Nanobody substitutions against a Panacea domain-containing protein

The target was a Panacea domain-containing protein from Sneathia.

Target sequence: MEYDVLKIAKWLIKYNNFKNETEGEDLITNLKLQKLLYYAQSMSLGFNNKKIFSDRFEPWQHGPVLRKVYDEYKCYGSNGIEYTGENIKLDDETEEILKTTYEYFGKHSAWGLRNLTHSEKPWINAYRLSNLPENIAKEIYIDENEMKEQFIDKYI

Starting nanobody (residues numbered sequentially along each chain): QVQLVESGGGLVQAGGSLRLSCAASGYGLRLYTIGWFRQAPGKEREGVAAMNLSDGKTLYADSVKGRFTISRDKGKNTVYLQMDSLKPEDTATYYCAASYFKGFDPELAQWGQGTQVTVSS

Predicted complex (target, then binder):
């Protein structure tokens, strides 16, 4: 089942905020949120052969970004994000992916994850394309098949 | 997180057989690799066998190939290490460990408490 990506972002923020309250983990930043969403989608493509959300990642200077999510949380700047809304229901398969992504990739700093994406084909290829003169006015997205292949090659 | 409960260790004569069990429980088990490691006195812990639970692929250390078999009982979430043709050099504490995906990251792995295997000559 594909979700509104803002629902997924809120789920991750709420999960993080619980860990902040109970275990003292740092509050999630916009930069880190983007990278966790990227790896969650890649993991779902790799393990489940399906997407969690339809939104496509853009190859920004500091790694993959979902513009819709960036715009939602840009008011926090580099500060931690808080979520005080209602509980968010997801199917079991999606929760499994998000919890695993948080536990495995979330141990890295935001800059650590950013650097990890910079060493991987999906971002590298899309970033190079986005910097070509003939593409200056075009929306370039990270290739989802490359995301799937990269994740499988490295983790599955 | 996963939890691991090991059993099956003991004393056995050289040439004999022993089966270790690792009962795994927890969320997302299909995303893990479960492995067996061993540590003999005065030596570093070494990998023995591993199984990727997502695709069933297995790996073995060269020193145990053909003698040890890793398997699983999906219904009980138990991973087994069947150890045949045991040698005195197989004497060690054996650990079950679970790590995300196909690689082992010691900082992220969950470890059992270990079970002693002693092979007498």
């Amino acid at each position: 089942m594909e979700y509104d990506v803002l629902k997924i972002a809120k789920w991750l923020i709420k999960y993080n905020n619980f860990k902040n309250e109970t275990e003292g983990e740092d509050l999630i930043t916009n930069l880190k949120l983007q990278k966790l969403l990227y790896y969650a989608q890649s993991m779902s493509l790799g393990f489940n052969n399906k997407k969690i959300f339809s939104d496509r990642f853009e190859p920004w200077q500091h790694g993959p970004v979902l513009r819709k999510v960036y715009d939602e949380y840009k008011c926090y700047g580099s500060n931690g994000i808080e979520y005080t809304g209602e509980n968010i229901k997801l199917d079991d398969e999606t929760e499994e992916i998000l919890k695993t992504t948080y536990e495995y990739f979330g141990k890295h700093s935001a800059w650590g994850l950013r650097n990890l994406t910079h060493s991987e084909k999906p971002w590298i290829n899309a970033y190079r394309l986005s910097n070509l003169p003939e593409n200056i006015a075009k929306e370039i997205y990270i290739d989802e098949n490359e995301m799937k292949e990269q994740f499988i090659d490295k983790y599955i | 997180q996963v939890q691991l409960v090991e059993s099956g260790g003991g004393l056995v004569q050289a040439g004999g057989s022993l089966r270790l069990s690792c009962a795994a429980s927890g969320y997302g088990l299909r995303l893990y690799t479960i492995g067996w490691f061993r540590q003999a006195p005065g030596k570093e812990r070494e990998g023995v066998a591993a199984m990727n639970l997502s695709d069933g692929k297995t790996l073995y250390a060269d020193s145990v190939k053909g003698r040890f078999t890793i398997s699983r009982d999906k219904g009980k979430n138990t991973v087994y290490l069947q150890m045949d043709s045991l040698k005195p050099e197989d004497t060690a504490t054996y650990y079950c460990a679970a790590s995300y995906f196909k690689g082992f990251d010691p900082e992220l792995a969950q470890w059992g408490q270990g079970t002693q295997v002693t092979v007498s000559s």

All structures and binding effects here were computed rather than measured, and are at best informed guesses.

1. S54F, in the nanobody's CDR2, was predicted to be advantageous. The serine had rested against target F47 alone, whereas the phenylalanine reached both F47 and I156. A large nonpolar ring probably covered these hydrophobic side chains better than a small hydroxyl group could. This variant became the template, the best design so far and the basis for the next comparison.

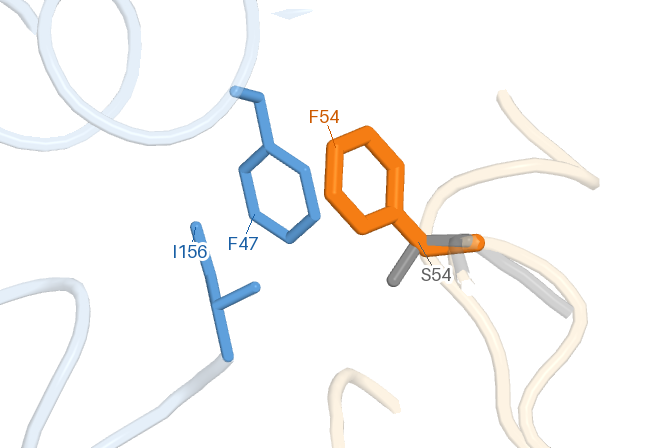
S54F beside target F47 and I156, with the old side chain in gray, the new one in orange and target residues in blue. Here and below, any dashes link polar atoms that lie close in one sampled model; the text goes by what most predictions agree on, which may be fewer bonds.

2. With L31F in CDR1, the modelled interaction got stronger. Leucine had lain against F47, E96 and T100 on the target's helices. Phenylalanine kept those partners and added target M43 and I97, which suggested that leucine had left some hydrophobic space unfilled. F31 joined F54 in the template.

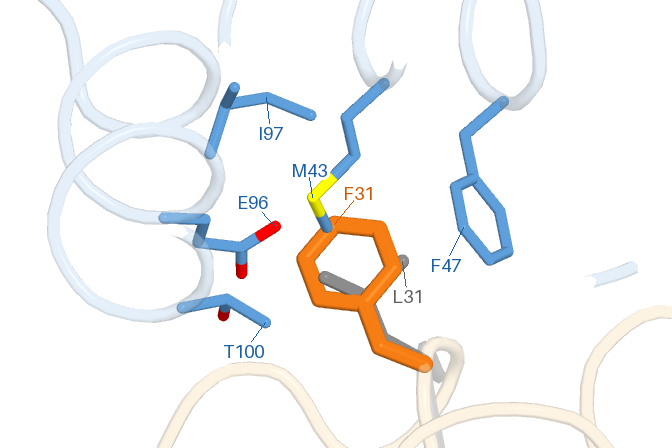
L31F among target M43, F47, E96, I97 and T100.

3. Y27T, also in CDR1, was predicted to be tolerated, with no clear gain or loss. Tyrosine had hydrogen-bonded to the target backbone at D92 and E96 and leaned on E96 and K99. The shorter threonine only grazed E96, and the salt bridge from nanobody R30 to target E96 disappeared too. These contacts apparently contributed little overall, perhaps because water could satisfy the polar groups about as well. The template kept Y27.

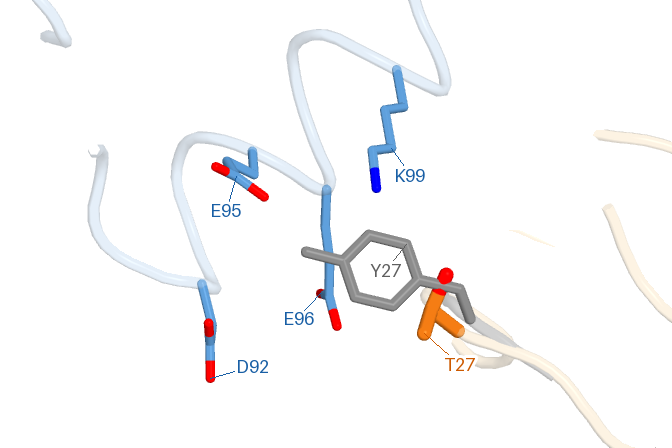
Y27T near target D92, E95, E96 and K99.

4. F101L, in CDR3, was expected to hurt binding. Phenylalanine had nestled in a largely aromatic cluster formed by target M43, F47, T100, Y104, F105, F151 and Y155. Leucine no longer reached T100 or F151. Elsewhere, nanobody F31 parted from target M43, nanobody Y100 lost its hydrogen bond to target E103, and nanobody K102 lost contact with target K154. Hydrophobic character alone seemed unable to replace the broad, flat ring, and F101 stayed.

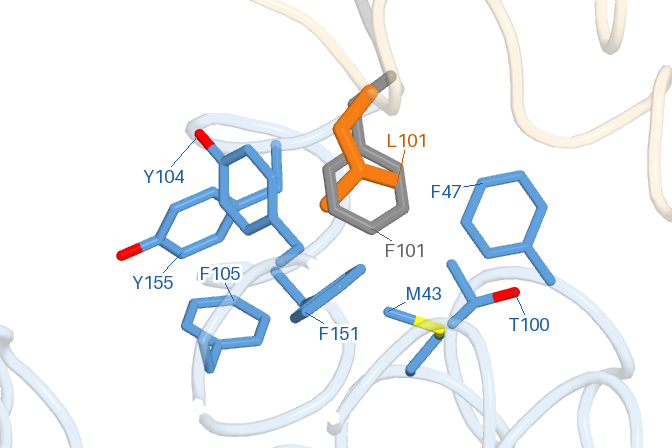
F101L among target M43, F47, T100, Y104, F105, F151 and Y155.

5. F101Y was predicted to be highly damaging. The variant could not be placed reliably on the target, so it offered no contacts to compare with those of phenylalanine. Tyrosine differs only by a hydroxyl group. A plausible reading was that the target's hydrophobic cluster had no room for that group, or no suitable hydrogen-bond partner to pay for burying it. The template was unchanged.

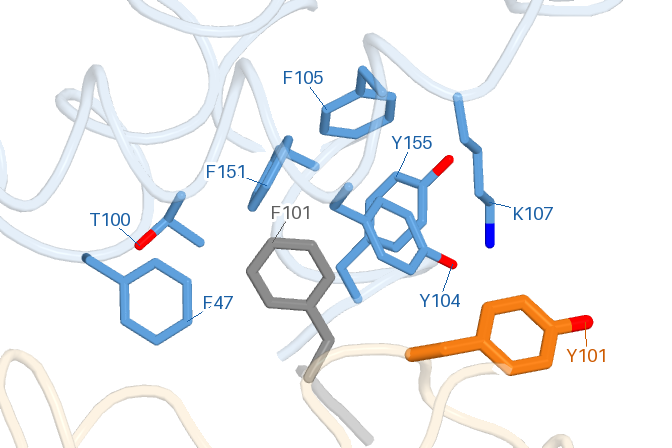
F101Y laid onto the template's pose, with target F47, T100, Y104, F105, K107, F151 and Y155.

6. With F101I, the modelled interaction became much weaker. Again no dependable binding arrangement emerged, so contacts could not explain the result. Isoleucine is nonpolar, but it branches next to the backbone and is shorter than phenylalanine, which may have kept it from reaching into the target's aromatic cluster. The substitution was dropped.

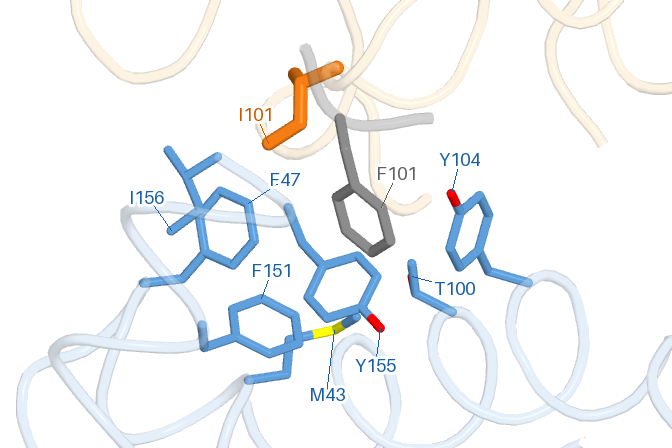
F101I with target M43, F47, T100, Y104, F151, Y155 and I156.

7. F31V, in CDR1, was expected to hurt binding greatly. The ring had spanned target M43, F47, E96, I97 and T100, but valine met only F47. Together with the earlier comparison of leucine and phenylalanine, this suggested that position 31 needed enough bulk and reach to bridge the target's helices. The template retained F31.

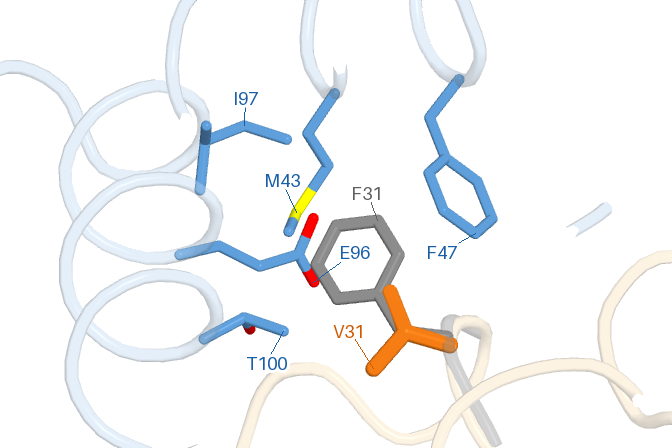
F31V facing target M43, F47, E96, I97 and T100.

8. Y100D, in CDR3, was predicted to be severely damaging. Tyrosine had lain against target T100 and Y104 while hydrogen-bonding to E103. Aspartate kept only the Y104 contact, and nanobody L108 also separated from target K107. Losing the ring and bringing a negative charge near the acidic E103 could both have mattered, though this variant could not distinguish the two. Y100 remained.

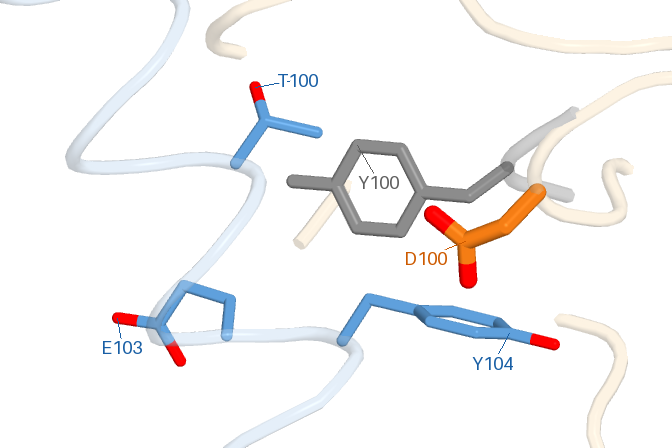
Y100D next to target T100, E103 and Y104.

9. D55N, in CDR2, was expected to help binding. Aspartate had only brushed target I156, whereas asparagine formed a hydrogen bond to its backbone. The two side chains are similar in size, but the neutral amide can donate a hydrogen bond and the charged carboxylate cannot. Since I156 ended the modelled target chain, removing a negative charge near that terminus may also have helped. N55 entered the template alongside F31 and F54.

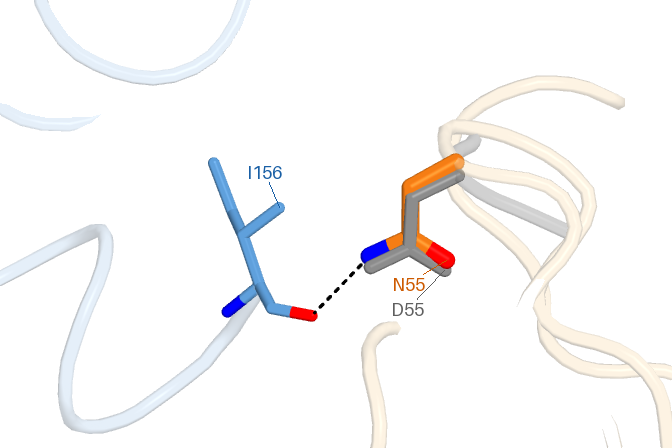
D55N beside target I156.

10. F101I, now made on the template carrying N55, was predicted to be very damaging. Isoleucine touched only target Y104 and I156, leaving most of phenylalanine's cluster behind. Nanobody F31 lost target M43, and the hydrogen bonds from nanobody N55 and Y100 to target I156 and E103, respectively, were broken. A hydrogen bond gained between nanobody Y27 and the backbone of target E96 did not compensate. Such scattered losses suggested that the ring helped seat all three binding loops, and the template kept F101.

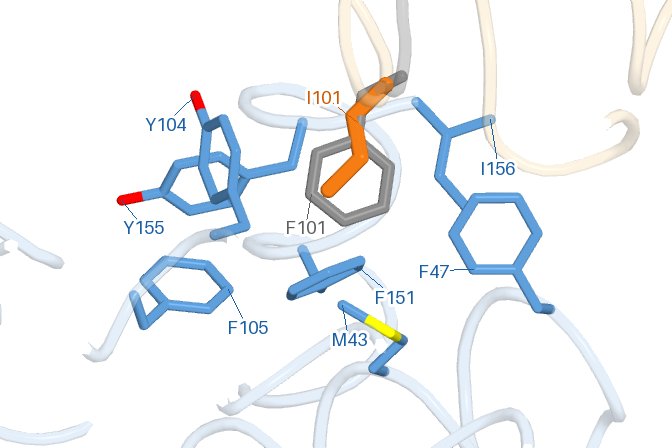
F101I with target M43, F47, Y104, F105, F151, Y155 and I156.

11. L108V, in CDR3, left the modelled interaction about as strong as before. Leucine had rested on target K107, which the shorter valine scarcely reached. Contact with a flexible lysine was probably worth little compared with enclosure among aromatic side chains. With no advantage to the substitution, L108 stayed.

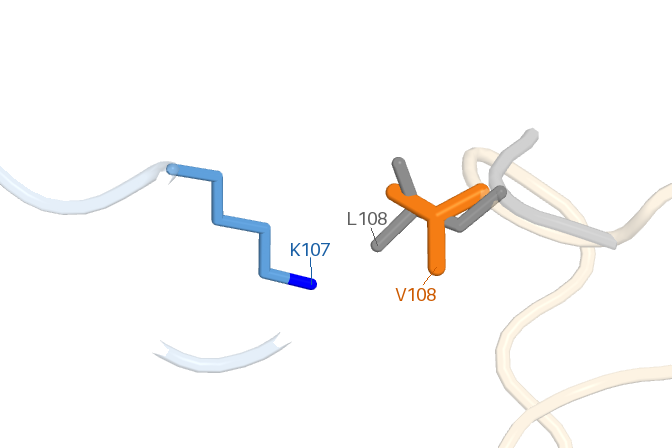
L108V near target K107.

12. P106S, also in CDR3, was expected neither to help nor to hurt. Neither residue made lasting contact with the target, although nanobody L108 gained a contact with target Y104. Proline restricts the backbone far more than serine does, so the loop apparently did not depend on that restraint. The template kept its proline.

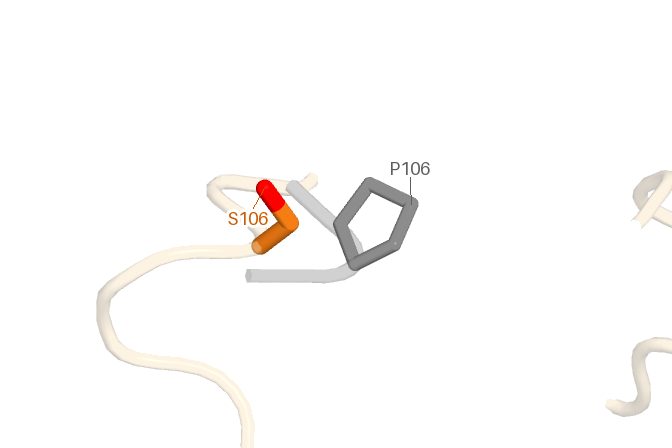
P106S, with no target residue close enough to be drawn.

13. F31A made the modelled interaction far weaker. Alanine retained target F47 but gave up M43, E96, I97 and T100, and nanobody F101 also lost target T100. A new hydrogen bond from the backbone of nanobody G28 to target E96 did not rescue the variant. As with valine, the likely problem was too little side chain to cover the hydrophobic surface. F31 was retained.

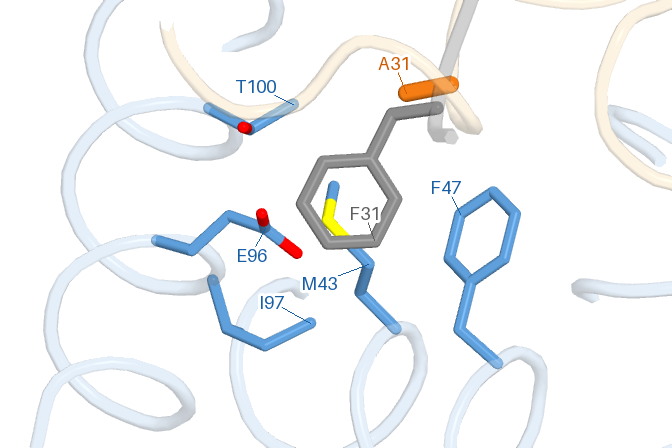
F31A facing target M43, F47, E96, I97 and T100.

14. I34M, in CDR1, was predicted to be tolerated, with essentially no change in binding. Neither isoleucine nor methionine engaged the target consistently. Exchanging nonpolar side chains of similar size away from the contact surface presumably left the loop much as it was. The substitution was not carried forward.

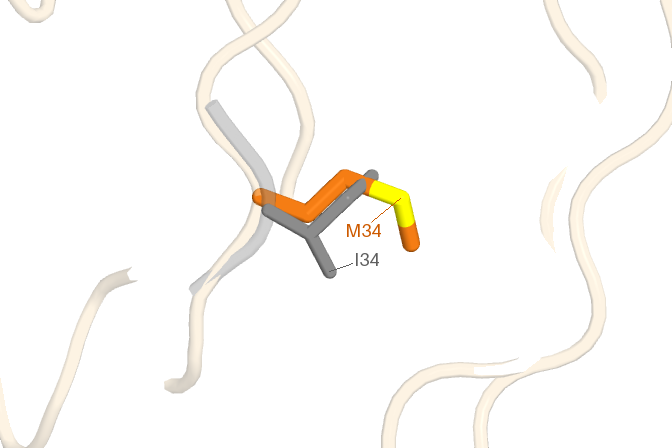
I34M, with no target residue near enough to show.

15. F101N was expected to hurt binding severely. In place of the ring's extensive contacts, asparagine made only a glancing one with target Y104. Nanobody F31 lost target M43, nanobody N55 lost its hydrogen bond to target I156, and the backbone-to-backbone hydrogen bond between nanobody K102 and target Y155 vanished. A small polar amide probably matched neither the size nor the chemistry of the cluster. The template stood unchanged.

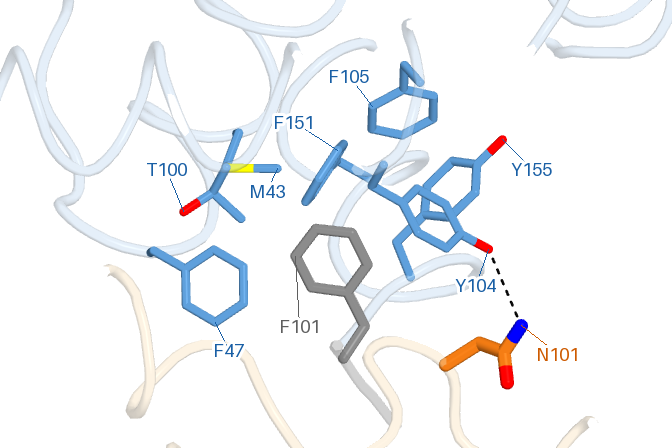
F101N among target M43, F47, T100, Y104, F105, F151 and Y155.

The best design overall was L31F+S54F+D55N. It was predicted to bind much better than the starting nanobody, with moderate confidence in the modelled interface.

Final sequence: QVQLVESGGGLVQAGGSLRLSCAASGYGLRFYTIGWFRQAPGKEREGVAAMNLFNGKTLYADSVKGRFTISRDKGKNTVYLQMDSLKPEDTATYYCAASYFKGFDPELAQWGQGTQVTVSS

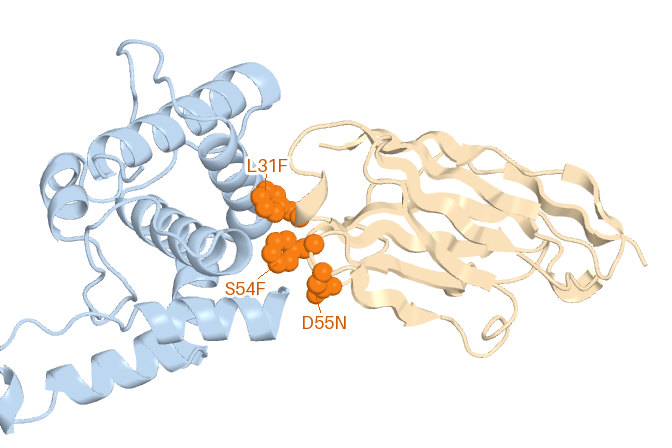
The final complex, with the target in pale blue, the nanobody in pale orange and the side chains of L31F+S54F+D55N as orange spheres.

For this target, the predictions favored aromatic side chains covering the hydrophobic surface around its M43, F47, Y104 and Y155. Nanobody F101 appeared to be the central anchor, and its requirement was narrow: leucine was predicted to be damaging, and isoleucine, tyrosine and asparagine far more so. Nanobody position 31 also favored phenylalanine, ahead of leucine and far ahead of valine or alanine. At position 54, phenylalanine outdid serine and extended the coverage to target I156.

Around this core, the predictions favored neutral hydrogen-bond donors over aspartate: tyrosine at nanobody position 100, facing target E103, and asparagine at 55, facing the backbone of target I156. In the final model, nanobody R30 also hydrogen-bonded to target N48, and nanobody N52 and K102 to the backbone near the target's end, but these positions were never varied. The substitutions tried at nanobody positions 27, 34, 106 and 108 made little difference. The changes to avoid, according to the predictions, were shrinking the side chain at 31 or 101, adding polarity at 101, and placing aspartate at 55 or 100.